Nanobody mutants against a bacterial SDR family oxidoreductase

Target, an SDR family NAD(P)-dependent oxidoreductase: MKTFLSIGTGPGIGLATAKRFAHEGFHVIISGRNKEKQEAMREELAKDGFSVEAIILDASNLEAVRSTILEMSTQHEGVDVLHYNAAAMHQASIGSQNMDTFLPDLATNVGGALVAIQTLEPIMTKQGAGSILLTGGLFATDPNPEYLSLSIGKAAIRNLAYGLFKPFKQKNIHVATVTVAAFVEANSAASKNIADAFWGLHTSDPKEWEAEITYSEN

Starting nanobody, numbered sequentially along the chain: QVQLVESGGGSVQPGGSLRLSCVVSGYLPGNYIVGWFRQVPGKGLEWVSGILLSSGTTYYADSVKGRFTISQDNAKNTVYLQMNSLKPEDTAMYYCAAVLPGYYSKDYASYWGKGTQVTVSS

Predicted complex (target, then binder):
């Protein structure tokens, strides 16, 4: 049974993507900061007969990201797919940015993704295959001045995908982002279509691999 | 300061039509989705429709698809919701809101209007 790990599993894109991989027979590991929310989503997936577990993980805690990936890899004999979906944001003008939240936001939006990829690289290289799938966003190329920690984060996610695409492809690891430029509601057609896009990136022929696809469908 | 001001609510019979307007004042970046939530009595907020200002791409909840049309007039800084074939279950307070692409939740709405009442009854 292949293993799918979601870091930052929310009720929209995160849960839809986890459910899509569960339908394909993956053991699904969901994660987030809130125990009650993660357990509720685990129970929803378990009702459909899927193999699922939930863990508490704060993606801004970089040591916890590393140790969690190592533990999950040991328990499940590797990790076949990472979905990095964690994001933090605070609405503020440039003049009102809160120094107590801005760096922690970047730890979630950038640092956690980098550490997750860094930790998985030797694991997936030994496996001979892997997929590292990053939830991107419109703000990567069209930033919002009221959401700079998120905008910088999405730009960094896009940079990770493009910067690592070729060297990771040489190791048979697909690093890619889905840039979301659309309204996405929980349990909506959009959330399911984005989940299908991540599945498509995982299953695509290596000669057709891309670093980025954009979802903008209504 | 960004402000969203709704108008166009009222009472109609089933099968009737109304057009809601949301006038946007102040600078609102084009990468917001502007649209409508509704509050049905005794229920939570429900997303209705939105438009991504920069592209004009439109989004609809399944319950209104085919009956409601969202549009924008950039010269007037206004978003319109044309509501046709209205049903009693469309009765609600309708709020204009500005939300972020890829994030659905009232907690991520950056700006809210005060609402306009729509009542559909015999």
């Amino acid at each position: 049974m292949k293993t799918f790990l979601s870091i930052g599993t929310g009720p929209g894109i995160g849960l839809a993507t986890a459910k899509r991989f569960a339908h394909e027979g993956f053991h699904v590991i969901i994660s987030g900061r809130n125990k009650e929310k993660q357990e509720a989503m685990r129970e929803e997936l378990a009702k459909d007969g899927f193999s699922v577990e939930a863990i508490i993980l704060d993606a801004s805690n970089l040591e916890a990201v590393r140790s969690t990936i190592l533990e999950m890899s040991t328990q499940h004999e590797g990790v076949d797919v990472l979905h990095y979906n964690a994001a933090a944001m605070h609405q503020a003008s440039i003049g009102s940015q809160n120094m107590d939240t801005f760096l922690p936001d970047l730890a979630t939006n950038v640092g956690g993704a980098l550490v997750a990829i860094q930790t998985l690289e030797p694991i997936m290289t030994k496996q001979g295959a892997g997929s590292i799938l990053l939830t991107g966003g419109l703000f990567a190329t069209d930033p919002n001045p009221e959401y700079l920690s998120l905008s910088i984060g999405k730009a960094a996610i896009r940079n990770l995908a493009y910067g690592l695409f070729k060297p990771f492809k040489q190791k048979n690891i697909h690093v890619a982002t889905v840039t979301v430029a659309a309204f996405v509601e929980a349990n909506s057609a959009a959330s399911k279509n984005i989940a299908d896009a991540f599945w498509g990136l995982h299953t695509s022929d290596p000669k057709e691999w891309e670093a980025e696809i954009t979802y903008s469908e209504n | 300061q960004v402000q969203l001001v709704e108008s166009g609510g009222g009472s109609v019979q089933p099968g009737g039509s109304l057009r809601l307007s949301c006038v946007v004042s102040g600078y609102l970046p084009g990468n917001y989705i502007v649209g409508w939530f509704r509050q049905v009595p005794g229920k939570g907020l429900e997303w209705v429709s939105g438009i991504l200002l920069s592209s004009g791409t439109t989004y609809y909840a399944d319950s209104v698809k085919g009956r409601f049309t969202i549009s924008q007039d950039n010269a007037k800084n206004t978003v319109y919701l044309q509501m046709n074939s209205l049903k009693p279950e469309d009765t609600a307070m309708y709020y204009c809101a500005a939300v972020l692409p890829g994030y659905y939740s009232k907690d991520y709405a950056s700006y809210w209007g005060k609402g306009t009442q729509v009542t559909v009854s015999s």

All structures and binding effects described here were computed, and none was measured.

1. P29G/L52I ranked far worse than the starting design. In CDR1, P29 had rested against target P145, while L52 in CDR2 had touched target L138. The mutant could not be placed reliably on the target, so its contacts were unknown. Glycine may have loosened a loop that proline had stiffened, or the branching of isoleucine near the backbone may have fitted poorly. The starting sequence remained the working design.

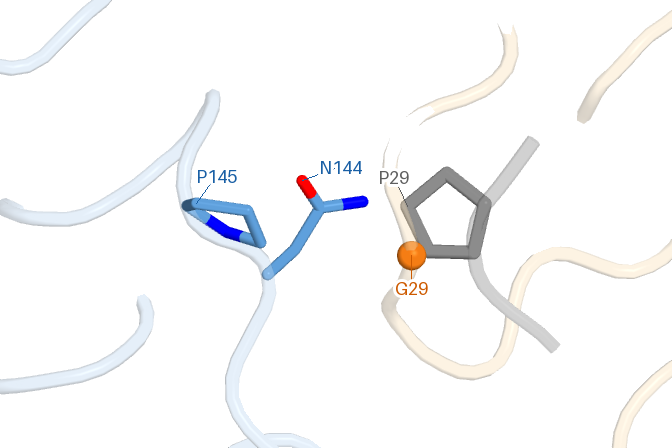
P29G beside target N144 and P145, with the old side chain in gray, the new one in orange and target residues in blue. Throughout, dashed lines are the polar contacts of just the one model drawn; the description keeps to bonds found in a majority of the models.

2. With Y59F/Y104D, computed binding went up. Y59 in CDR2 had hydrogen bonded to the backbone of target A181 and lain against A182, F183, E217 and N218. Phenylalanine, lacking the hydroxyl, kept only A182 and N218. In CDR3, Y104 had leaned on target E185, whereas aspartate just grazed target P11, G12 and V184. These sparser contacts did not explain the gain. Both mutations entered the working design.

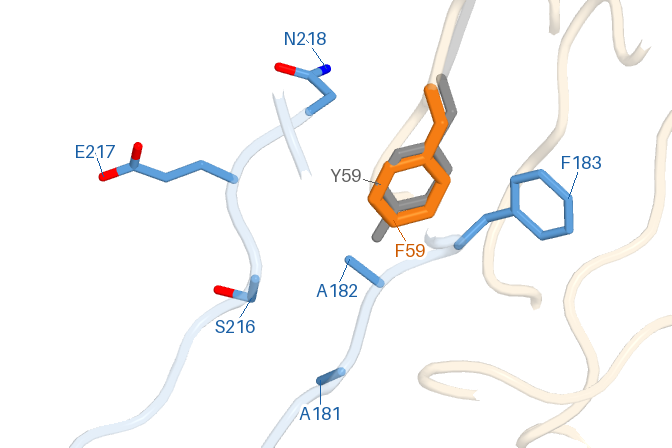
Y59F with target A181, A182, F183, E217 and N218.

3. I33L/L100H was a far poorer predicted binder, and was dropped. I33 in CDR1 had covered target A182 and F183, and L100 in CDR3 had sat against the rings of target F139 and Y147. No dependable pose emerged for the mutant. Leucine changed the shape of one hydrophobic contact and histidine brought polarity into the other, and either could have been responsible.

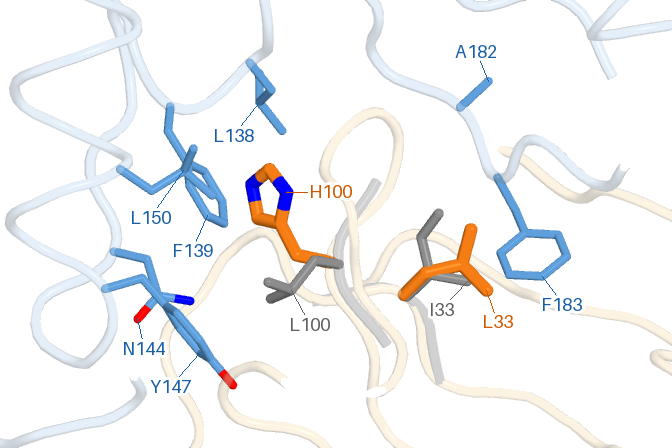
I33L/L100H laid onto the earlier design's pose, near target F139, Y147, A182 and F183.

4. V99S/D104L ranked worse and was not kept. V99 in CDR3 had pressed against target F183, which serine hardly reached. L104 made fuller contact than aspartate had, meeting target P11, E185 and A186. Binder N31 also gained contact with target L138, and binder S105 a hydrogen bond to target E185. These additions apparently did not make up for losing the nonpolar group beside F183, the charge at 104, or both.

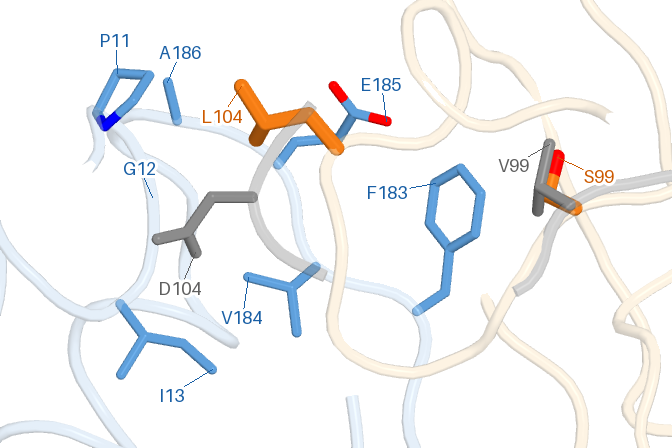
V99S/D104L with target P11, F183, E185 and A186.

5. Computed binding went down with I33V/F59Y. Valine, a carbon shorter than isoleucine, still touched target F183 but no longer A182. The restored Y59 met target A182, F183 and E217, without its original hydrogen bond. Elsewhere, the binder's framework residue F37 lost target F183, and its P101 lost target A181. Packing along this target loop seemed to have loosened, and the working design stayed as it was.

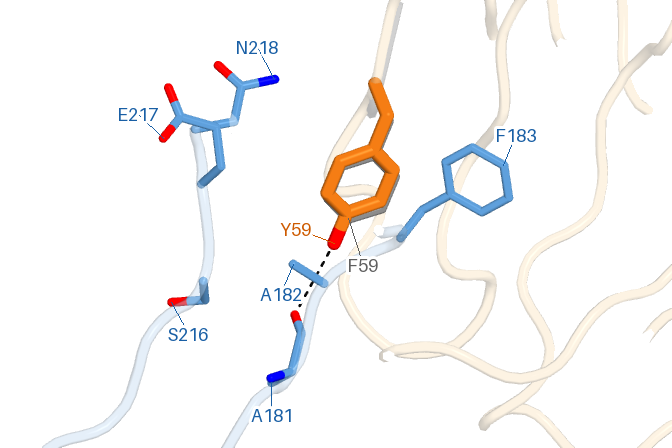
F59Y beside target A182, F183, E217 and N218.

6. L52Y/V99L ranked about level with the working design. Y52 preserved the contact with target L138 and added a hydrogen bond to target D142, while L99 stayed against target F183. Binder S54 and N31 also formed hydrogen bonds to D142, but N31 lost its packing against target F139 and D142 and switched to bonding target N144 through its backbone. Larger side chains thus appeared tolerable at 52 and 99, though the extra hydrogen bonds brought no net predicted benefit. Neither mutation was carried forward.

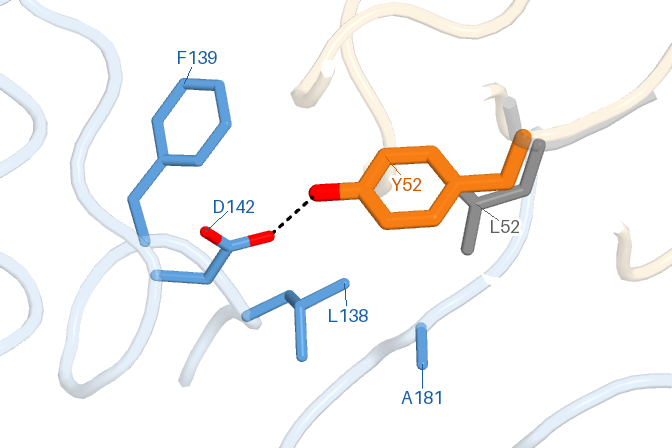
L52Y with target L138, F139 and D142.

7. F59L/Y103R ranked far worse. L59 held on to target A182 and traded N218 for E217. In CDR3, Y103 had lain against target M89 and L150, and arginine retained only M89. Binder L100 picked up M89, and binder D104 gained a hydrogen bond to the backbone of target G12. A positive charge among hydrophobic residues, close to target K154, was a plausible cost, as was the missing ring at 59. The pair was set aside.

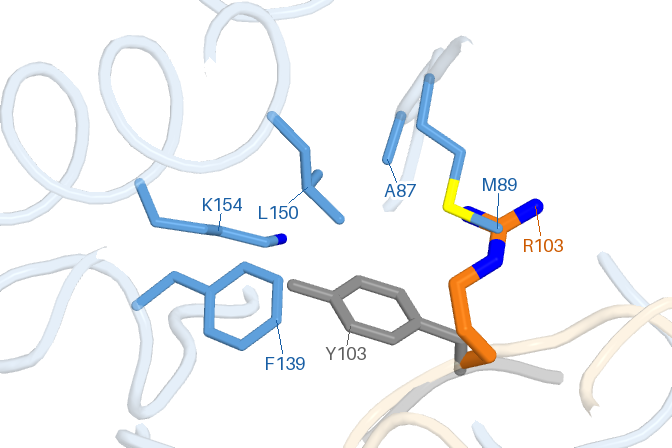
Y103R among target A87, M89, L150 and K154.

8. Y103H/D104F was a poorer predicted binder and was also discarded. H103 left target M89 and L150 for target I13, and F104 took over the vacated surface. Binder F59 meanwhile lost target N218. Because M89 and L150 were still covered by a ring, the decline may have come from rearranging CDR3 or from removing the aspartate.

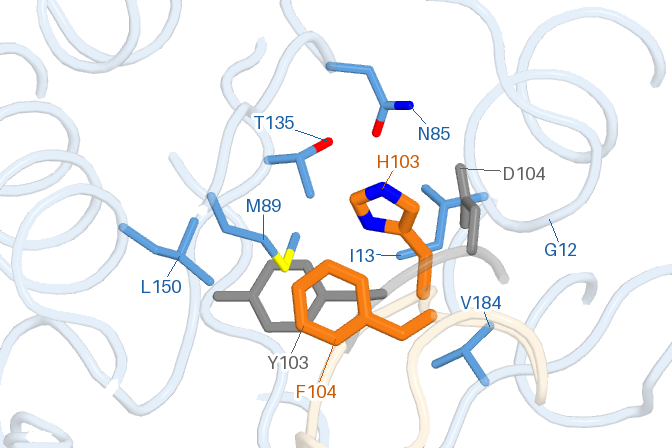
Y103H/D104F with target I13, M89 and L150.

9. Computed binding fell steeply with L100N/Y111H, leaving the working design unchanged. L100 had contacted target F139 and Y147, while Y111, at the end of CDR3, had hydrogen bonded to target Q91 and E146 and rested against E146. The mutant had no trustworthy bound structure. As in mutant 3, a polar residue at 100 accompanied a large drop, consistent with that aromatic patch needing a nonpolar partner. Histidine at 111 might also have been too short to replace the tyrosine's bonds.

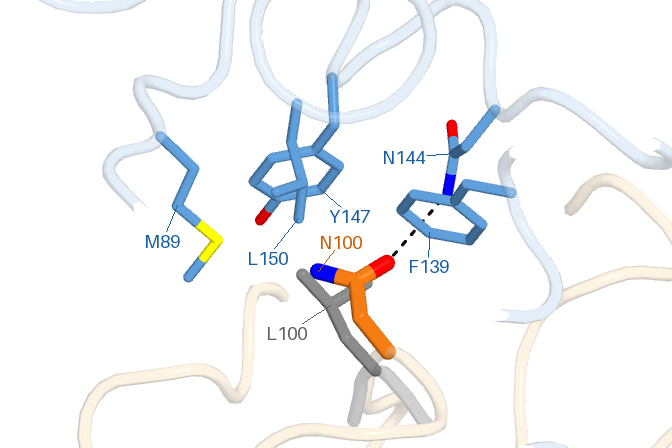
L100N near target M89, F139 and Y147.

10. Y108S/Y111F ranked worse and was not adopted. Y108 in CDR3 had touched target M89, but serine made no consistent contact. F111 lacked the hydroxyl that could bond to target Q91 and E146, and merely brushed Q91. Binder Y32 lost its hydrogen bond to E146 as well. The result suggested that this polar edge of the site favored tyrosine hydroxyls, although the lost ring at 108 could have contributed.

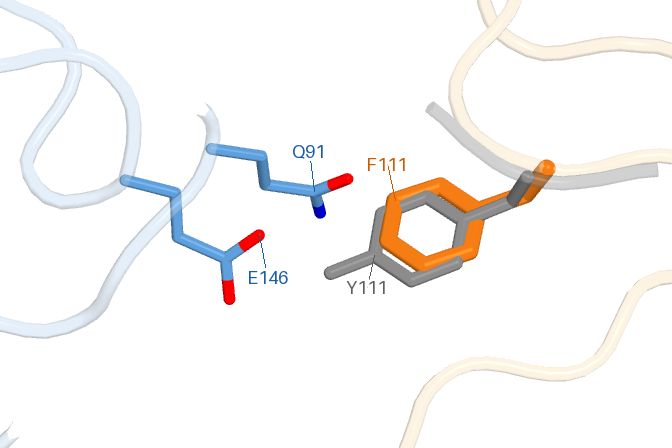
Y111F beside target Q91 and E146.

11. I33V/L100W was a much poorer predicted binder, and neither mutation was retained. I33 had bridged target A182 and F183, and L100 target F139 and Y147, but the mutant's pose was too uncertain for comparison. Mutant 5 had also carried I33V and still yielded a pose, which pointed toward the tryptophan as an additional problem. If so, hydrophobicity was not enough at 100, and the side chain also had to fit a limited space.

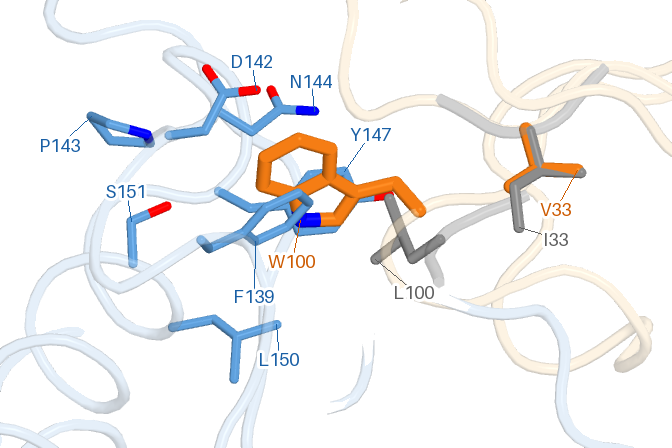
I33V/L100W laid onto the earlier design's pose, near target F139, N144, Y147 and L150.

12. F59Y/S110A left computed binding essentially unchanged. Y59 recovered its hydrogen bond to the backbone of target A181 and its contacts with F183 and E217. In CDR3, A110 still touched target Y147 but could not hydrogen bond to it as serine had. Unless these effects cancelled, neither hydroxyl mattered much. That would make Y104D the likelier source of the gain in mutant 2, and I33V the likelier cost in mutant 5. The working design kept F59 and S110.

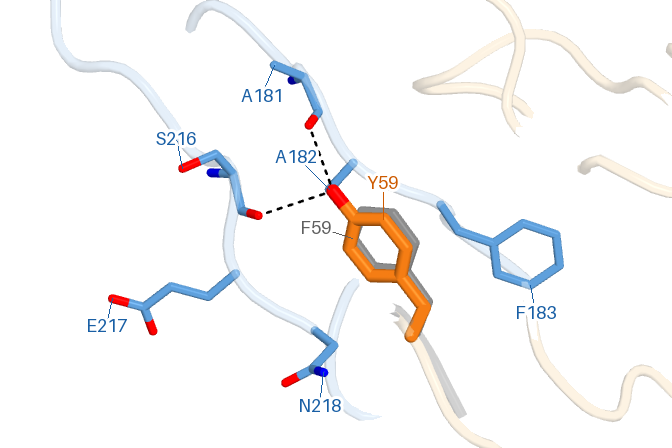
F59Y with target A181, A182, F183, E217 and N218.

13. P29F/G30A ranked better. P29 had contacted target N144 and P145, and the larger phenylalanine lay against P145 and E146 instead. Neither glycine nor alanine at 30 had a lasting contact with the target. The ring may have covered this target loop well, or alanine may have steadied CDR1 by restricting its backbone, but the two effects could not be separated. This mutant became the working design.

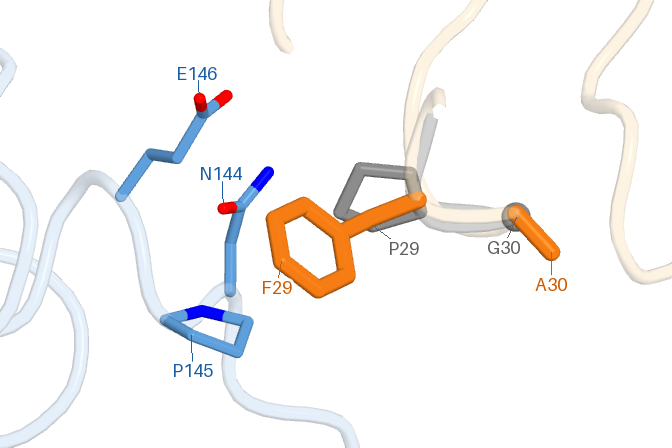
P29F/G30A next to target N144, P145 and E146.

14. With F29Q/Y103V, computed binding rose sharply. Q29 contacted target N144 and P145, much as proline had, so an aromatic ring was evidently not required there. V103 kept target M89 and gave up L150. Around it, binder L100 gained target M89 and binder P101 gained target A182. Binder D104 lost its backbone hydrogen bond with target V184 and its contact with E185, and bonded to the backbone of target G10. Binder N31 lost some packing against target N144. A compact, nonpolar residue at 103 may have let CDR3 settle more closely, although Q29 could share the credit. Both mutations were carried into the working design.

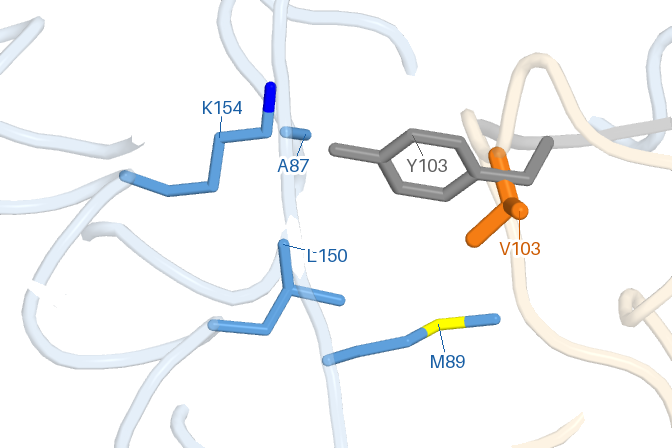
Y103V among target A87, M89, L150 and K154.

15. Y32H/D104T ranked far worse and was dropped. Y32 in CDR1 had lain against target N144 and Y147 and hydrogen bonded to E146, all of which histidine only skimmed. D104 had hydrogen bonded to target N85 and to the backbone of G10, G12, I13 and G14, where a glycine-rich loop runs into a helix. Backbone amides at the start of a helix suit a carboxylate, and neutral threonine made none of these bonds, simply touching target G12 and V184. Binder T57 gained target N218 and binder Y108 moved from target F183 to M89, while binder L100 lost target M89 and binder Y111 its packing against target E146. Either mutation could have accounted for the drop.

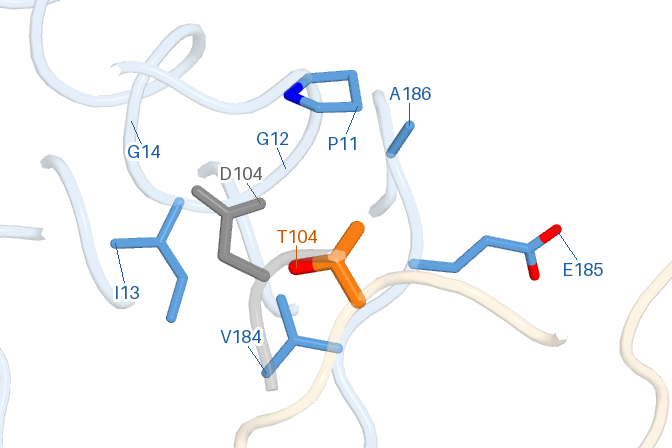
D104T with target P11, G12, I13, G14 and V184.

16. I33T/P101N was a far poorer predicted binder, so the working design stood. I33 had covered target A182 and F183, and P101 in CDR3 had nestled against target L138, F139, A181 and A182. The mutant could not be positioned with any certainty. Both mutations put polar groups against a largely hydrophobic surface, and removing the proline probably also made CDR3 more flexible.

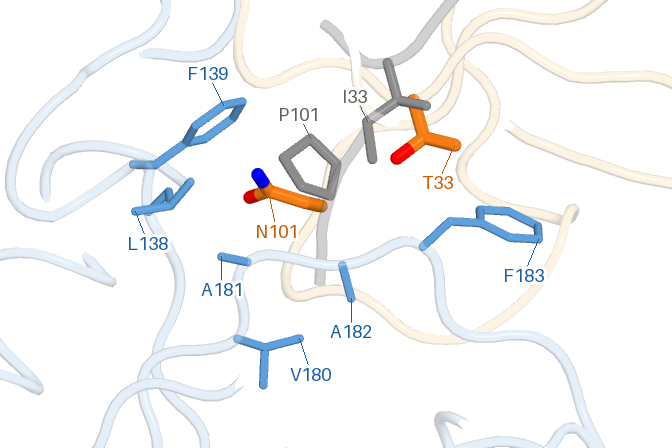
I33T/P101N laid onto the earlier design's pose, near target L138, F139, A181, A182 and F183.

Mutant 14 was the best design overall. It differed from the start by P29Q/G30A/Y59F/Y103V/Y104D, ranked far better, and had a confidently predicted interface.

Final sequence: QVQLVESGGGSVQPGGSLRLSCVVSGYLQANYIVGWFRQVPGKGLEWVSGILLSSGTTFYADSVKGRFTISQDNAKNTVYLQMNSLKPEDTAMYYCAAVLPGVDSKDYASYWGKGTQVTVSS

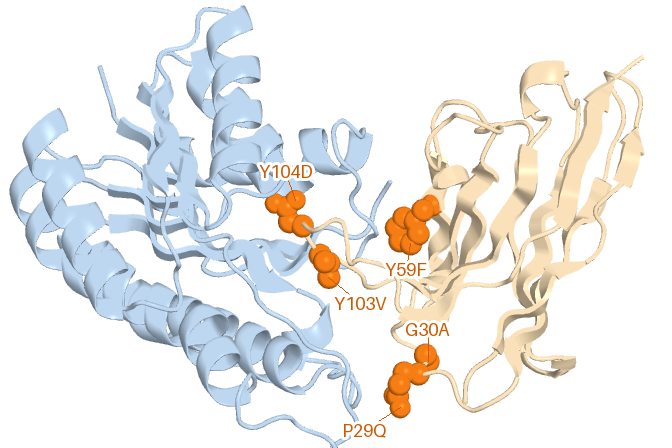
The final complex, with the target in pale blue, the binder in pale orange and side chains that differ from the start as orange spheres.

The predictions favored a closely fitted hydrophobic center. Binder I33, V99, Y108 and framework F37 and W47 gathered around target F183. Binder L100 met target M89, F139 and Y147, P101 met target L138, F139, A181 and A182, and G102 bonded backbone to backbone with target A182. The best design also had a small nonpolar residue at 103, against target M89, and a ring at 59, where phenylalanine and tyrosine appeared comparable.

Around that center, the predictions favored specific polar partners: aspartate at 104 for the target's G10 to G14 backbone, asparagine at 31 for target D142 to N144, and tyrosines at 32 and 111 for target E146. Positions 29, 52 and 110 seemed more permissive. Since mutations were always paired, individual effects remained inferences. On that basis, the changes to avoid were replacing I33, L100 or D104, putting polar residues at 99 or 101 or arginine at 103, and removing the tyrosine hydroxyls facing target E146.